# Swapping side chains on a nanobody against a PTS sugar transporter subunit

The surface this nanobody covers is a short loop and an acidic stretch of helix, with a tryptophan to one side. It belongs to the PTS sugar transporter subunit IIA from a Verrucomicrobiota bacterium. All structures and outcomes here are computer predictions, with no experiment to confirm them.

Target: MNRIREILLPEHILLDLKATSREEAVAAVADSLHGDPRIIDWPRFLNSLNECEHSGKINLALGLTLSHNRTRCVNSMVMAFGRMAEPIPCDPSAIRFIVIIGIPETMDADYLRLVGGLMRVFRDHELRQRLEKGEAPRDILDAFEQGEKKLGS

Starting nanobody: QVQLVESGGGLVQAGGSLRLSCAVSGRTFRALIVGWFRQAPGKEREFVATINVLSGRTLYADSVKGRFTISRDTAKNMVFLQMNSLKIEDTALYYCAVVRLGRPTELTEPSEAEYWGQGTQVTVSS

Structure prediction before any mutation:
Amino acid sequence: MNRIREILLPEHILLDLKATSREEAVAAVADSLHGDPRIIDWPRFLNSLNECEHSGKINLALGLTLSHNRTRCVNSMVMAFGRMAEPIPCDPSAIRFIVIIGIPETMDADYLRLVGGLMRVFRDHELRQRLEKGEAPRDILDAFEQGEKKLGS
Amino acid sequence: QVQLVESGGGLVQAGGSLRLSCAVSGRTFRALIVGWFRQAPGKEREFVATINVLSGRTLYADSVKGRFTISRDTAKNMVFLQMNSLKIEDTALYYCAVVRLGRPTELTEPSEAEYWGQGTQVTVSS
Repeated sequence: MNRIREILLPEHILLDLKATSREEAVAAVADSLHGDPRIIDWPRFLNSLNECEHSGKINLALGLTLSHNRTRCVNSMVMAFGRMAEPIPCDPSAIRFIVIIGIPETMDADYLRLVGGLMRVFRDHELRQRLEKGEAPRDILDAFEQGEKKLGS
Repeated sequence: QVQLVESGGGLVQAGGSLRLSCAVSGRTFRALIVGWFRQAPGKEREFVATINVLSGRTLYADSVKGRFTISRDTAKNMVFLQMNSLKIEDTALYYCAVVRLGRPTELTEPSEAEYWGQGTQVTVSS
């Protein structure tokens, strides 16, 4: 099972993003993955994200945009994380966080476990506060790692 | 690594028009803010216009509003600056510049740019 620290690299964690729309924020966070060797067809990977963004795969109650993408354009799972400096007004609630996951088409079980773990972290008050207040990529990774340890116990 | 190639500079009479082009490569074009800056002899580099490639939102310096229009062609990864009603004071070396989307900037100051082009000379004669 892949741990978040193994798929989410520090260079793909963007804090204090400035954007005025969900589409703009997702584009900025997705760009952090440019050049990642796990992505074998960058233009097609980007196109698949644009298509998914209009699908409504968001948990707006948590202020989270989760854009996930089952694709032949990656050879292993990739992930990027963004936190807005100011939440983006969005109906019905503001967006604070952007998470992008690219998933090989053959990894359904691993994907479901990853998403479940992510949702638990965002619902946990203490861990959520660490994500909101983290000052460096390591703080974000540590919060996710702490959430994973809670799941394993 | 972003690469910026400007073209379209030249000599033009006051009141005339000129169109500058900036070809952008090496990065996802739709994830950039692209702008034009200019530097006249003996002066500091100054903001002219910027465009958010994704949204199409534009900003202009007061001195060029109504005369200059910035635009983009996402199929060709190009940004254009249409300069109309040119004045002698528009004479300058014009630079294309970029910053990645999501930064706390709109690319209205030279210090905000991550990459610069080589510049193209615009000379307006009376």

Numbering runs sequentially along each chain, not by an antibody scheme. The binder's CDR1 lies near target D31 and W42, CDR2 by E23 and E24, and CDR3 by K18 and E24. Each design makes its swaps on the running best, initially the starting nanobody.

Design 1. G26Q and T28N change CDR1, where G26 grazes target H34, and T28 hydrogen-bonds to target W42 and rests against L46. The pair scores below the start. No reliable pose emerges, perhaps because the loop needs glycine's flexibility or threonine's fit.

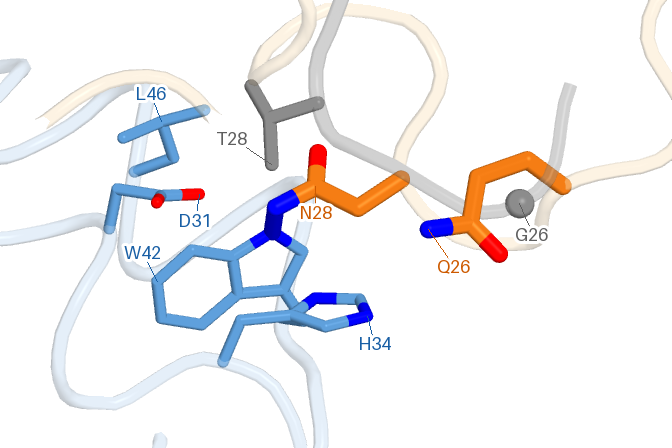
T28N and G26Q near target D31, H34, W42 and L46, with old side chains gray, new ones orange and target residues blue. Each close-up shows one of several predicted models, with close polar atoms joined by dashes; the text follows the consensus of the predictions, so the two can differ.

Design 2. R30N in CDR1 and T105H in CDR3 replace residues that only brush target E23 and K18, respectively. This scores above the start and becomes the running best. N30 makes no lasting contact, but H105 lies against target T20, and binder R57 gains a salt bridge to target E24. Either new contact may help.

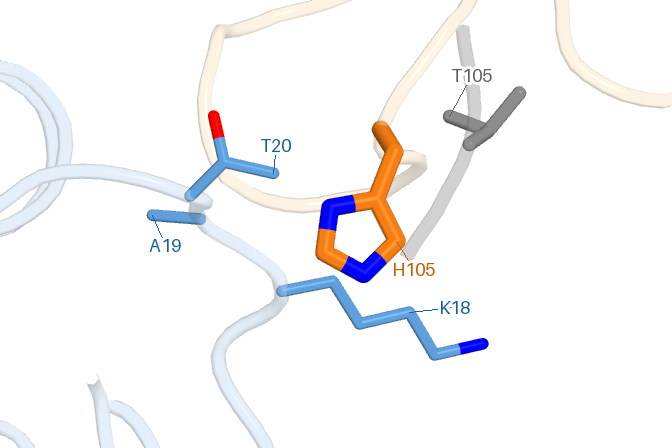
T105H by target K18, A19 and T20, with the old binder overlaid on the new pose.

Design 3. L101I and P104A alter CDR3, where L101 sits against target E24 and P104 skims K18. The score rises above the running best, and both swaps are kept. The new residues touch the same partners, and binder H105 loses target T20, so the contacts don't explain the gain.

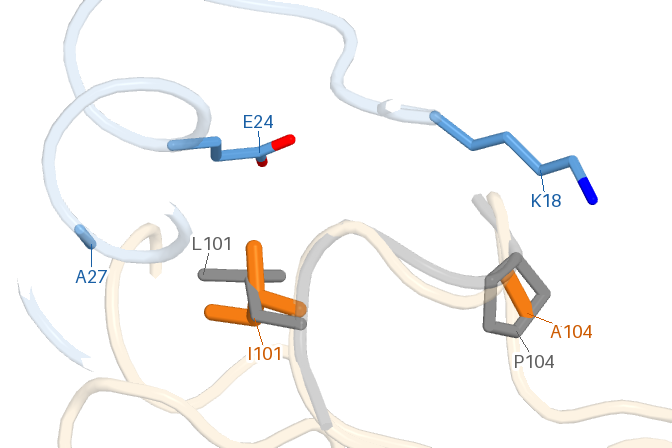
L101I and P104A beside target K18, E24 and A27.

Design 4. N52T replaces a CDR2 residue hydrogen-bonded to target E24, and R100T a CDR3 residue just reaching target D31. Together they score far below the running best. The model cannot place the binder with confidence; threonine may be too short to keep the bond to E24.

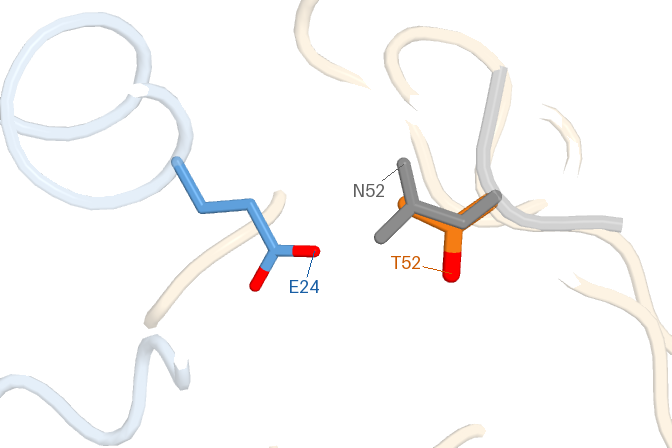
N52T next to target E24.

Design 5. L54A trims a CDR2 leucine lying across target E23 and E24, while H105P replaces the histidine against target K18. The score is about level, and neither swap is kept. A54 only grazes target E23 and A27, and P105 still meets K18. New contacts from binder N52 and S55 to target E24, including a hydrogen bond from S55, may offset the smaller side chain.

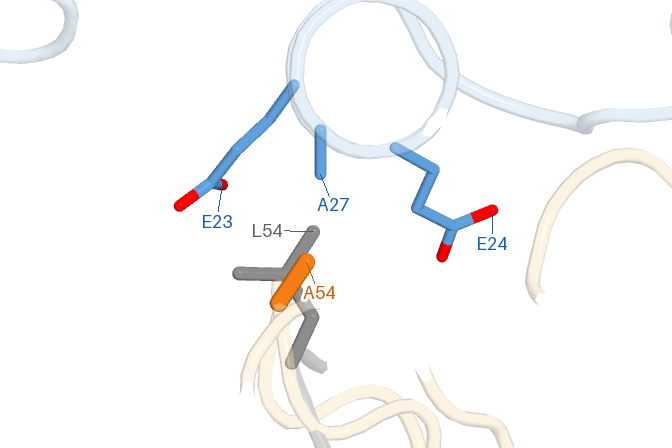
L54A with target E23, E24 and A27.

Design 6. L54V shortens the same leucine over target E23 and E24, and R100W replaces the arginine at the fringe of target D31. This lands far below the running best. Yet V54 meets target E23 and A27, while W100 presses against L14, L17 and A28 and hydrogen-bonds to D31. These added contacts don't account for the drop.

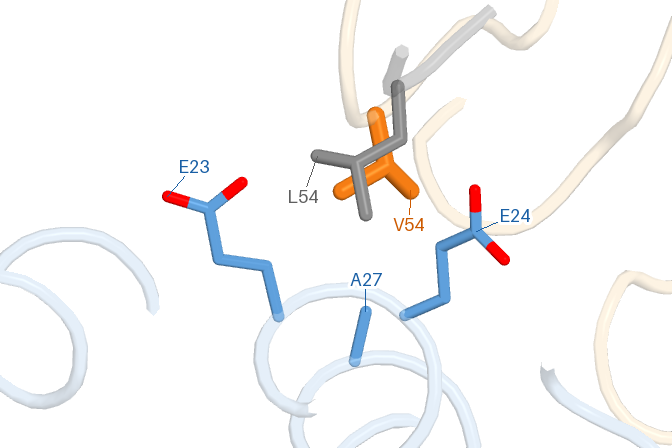
L54V facing target E23, E24 and A27.

Design 7. R27P removes CDR1's salt bridge to target D31, and H105D puts an acid where histidine meets target K18. The design scores far below the running best, with no dependable pose. Losing the bridge is a plausible cause, as is adding negative charge near an acidic surface.

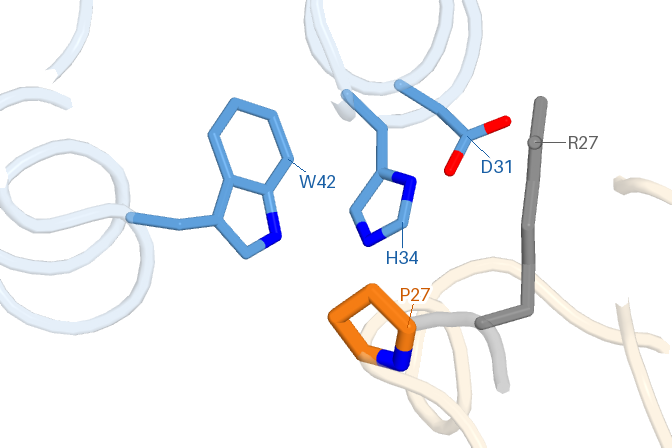
R27P near target D31, H34 and W42, overlaid on the earlier pose.

Design 8. L54V returns at the site over target E23 and E24, now with H105Y at the K18 contact. The combination scores above the running best and takes its place. V54 covers target E23, E24 and A27, Y105 lies along K18, A19 and T20, and binder I101 extends to target A27 and A28. The broad ring and compact valine probably fit more snugly. In hindsight, R100W is the likelier problem in design 6.

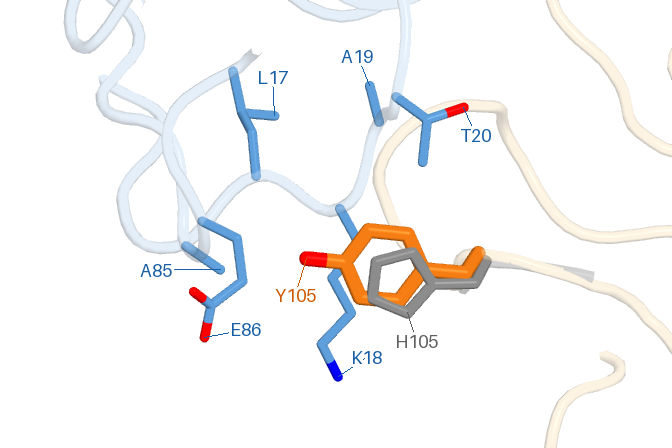
H105Y beside target L17, K18, A19, T20, A85 and E86.

Design 9. R27Y and T28I replace CDR1's salt bridge to target D31 and its hydrogen bond to target W42. The result scores below the running best. Y27 leans against D31 and hydrogen-bonds to it, I28 touches target H34 and W42, and binder S55 and R57 gain hydrogen bonds. These apparently don't make up for the original polar pairings.

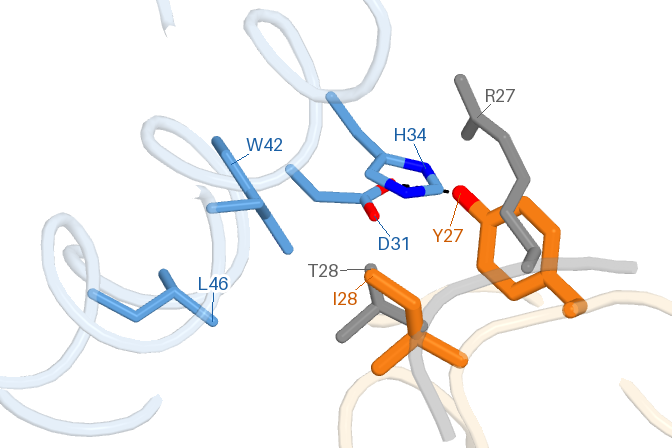
T28I and R27Y among target D31, H34, W42 and L46.

Design 10. S55K changes a CDR2 serine that brushes target E24, and G102R a CDR3 glycine whose backbone hydrogen-bonds to that of target K18. The score falls far below the running best, and the pose is uncertain. Extra positive charge might seem to suit an acidic patch, but such a close backbone approach may leave no room for arginine.

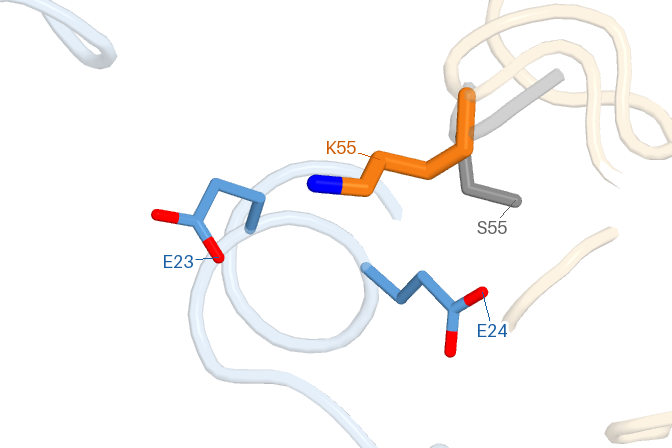
S55K by target E23 and E24, overlaid on the earlier pose.

Design 11. I101L changes the residue spanning target E24, A27 and A28, while G102E replaces the glycine bonded to target K18. This scores far below the running best, without a trustworthy pose. The starting nanobody binds in the model with leucine at 101, so suspicion falls more on the loss of glycine.

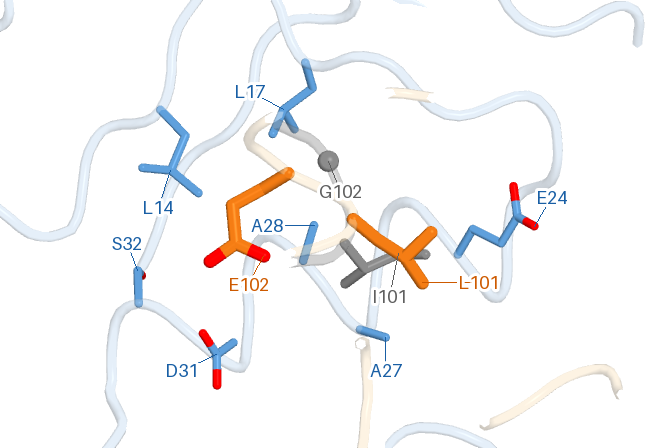
I101L and G102E near target L17, E24, A27, A28 and D31, overlaid on the earlier pose.

Design 12. R27N gives up the salt bridge to target D31, and I101F puts a ring where isoleucine meets target E24, A27 and A28. Their score is far below the running best. No clear pose forms: asparagine lacks arginine's charge and reach, and phenylalanine may crowd the helix.

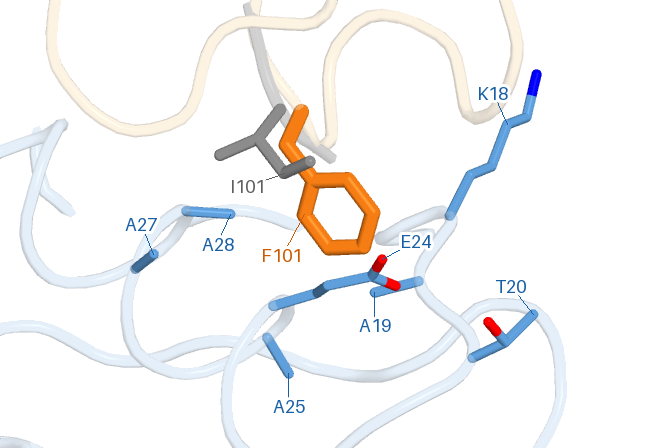
I101F near target K18, E24, A27 and A28, overlaid on the earlier pose.

Design 13. T28Y enlarges the threonine bonded to target W42, and Y105W the tyrosine along target K18, A19 and T20. The pair comes in far below the running best. The binder shifts, leaving Y28 without a stable partner and W105 against target E23, while binder V54 and I101 lose target A27. Either ring may be too bulky for the earlier pose.

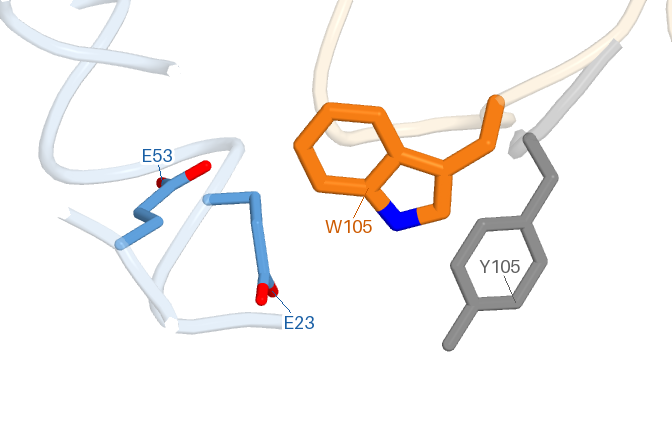
Y105W with target E23 and E53, the old binder overlaid on the new pose.

Design 14. R27G removes the arginine paired with target D31, and R103W replaces a CDR3 arginine that skims target K18. This design scores far below the running best and has no convincing pose. The missing salt bridge is again a suspect, though the tryptophan could contribute.

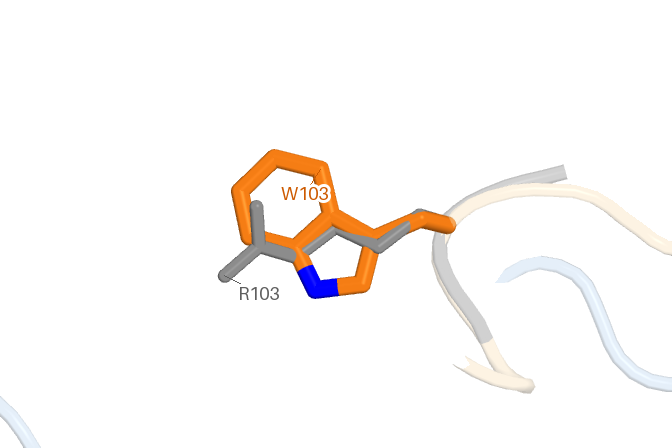
R103W overlaid on the earlier pose, with no target residue close enough to draw.

Design 15. T28W replaces the hydrogen-bonding partner of target W42, and Y105D the ring covering target K18, A19 and T20. The score drops far below the running best. The model finds no firm placement, possibly because tryptophan crowds one edge of the interface while aspartate covers too little of the other.

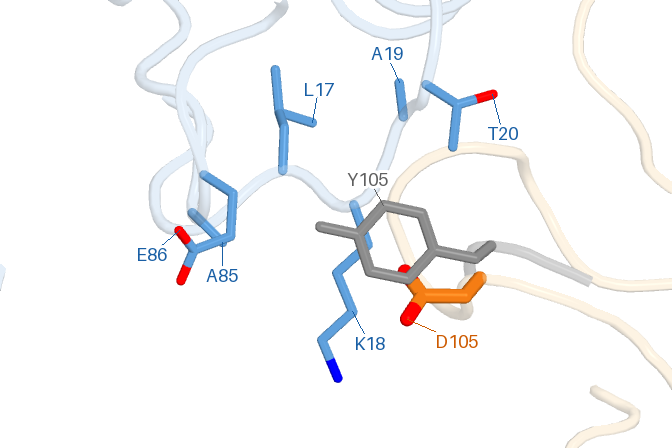
Y105D beside target L17, K18, A19, T20, A85 and E86.

Design 16. V54A and I101L alter residues that share target E24 and A27, with V54 also touching E23 and I101 touching A28. They score far below the running best. A54 merely brushes E23, and L101 keeps E24 and A28, so neither holds A27. Both residues were tolerated in earlier designs, which suggests that their cost depends on the surrounding side chains.

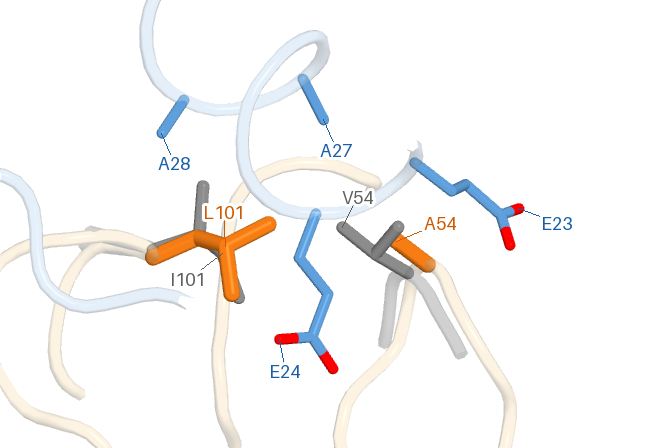
I101L and V54A against target E23, E24, A27 and A28.

Design 17. V54N puts a polar group where valine covers target E23, E24 and A27, and Y105I removes the ring along target K18, A19 and T20. This scores far below the running best, with the pose unresolved. Asparagine may suit that largely carbon contact surface poorly, and isoleucine lacks tyrosine's flat face.

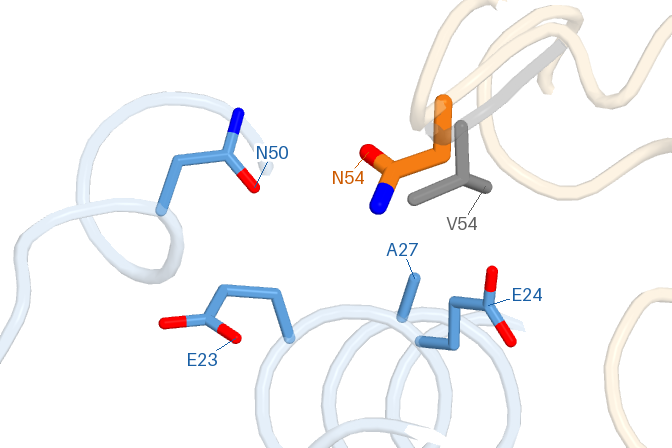
V54N near target E23, E24, A27 and N50.

The best design overall is design 8, carrying R30N, L54V, L101I, P104A and T105Y relative to the start. It scores far above the starting nanobody, and its predicted interface is moderately confident.

Final nanobody: QVQLVESGGGLVQAGGSLRLSCAVSGRTFNALIVGWFRQAPGKEREFVATINVVSGRTLYADSVKGRFTISRDTAKNMVFLQMNSLKIEDTALYYCAVVRIGRAYELTEPSEAEYWGQGTQVTVSS

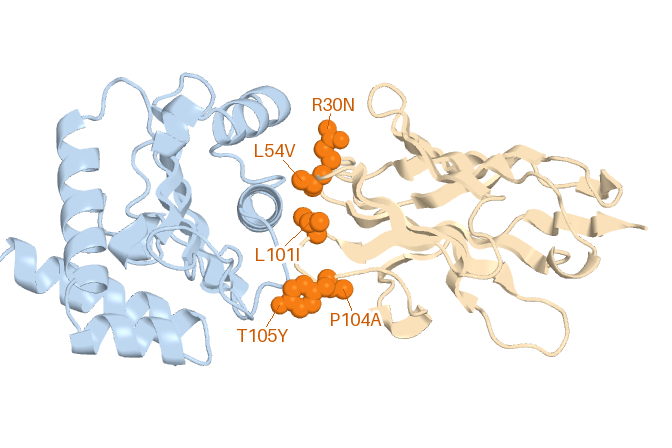
The final complex, with the target pale blue, the binder pale orange and side chains that differ from the start as orange spheres.

Because the swaps come in pairs, any preference at a single position is an inference. The predictions favor compact, branched hydrophobic residues, binder V54 and I101, over the target helix from E23 to A28. Along the target's K18 to T20 loop, they favor tyrosine at binder position 105 and glycine at 102 for the backbone hydrogen bond. They also favor keeping the polar anchors: binder R27 to target D31, T28 to target W42, and N52 to target E24, with the small binder A31 resting against target D31.

The changes to avoid, by these predictions, are losing those anchors, adding a side chain at binder position 102, placing an acid at 105, and putting large rings at 28, 100 or 101. This surface appears to reward a close fit more than added bulk.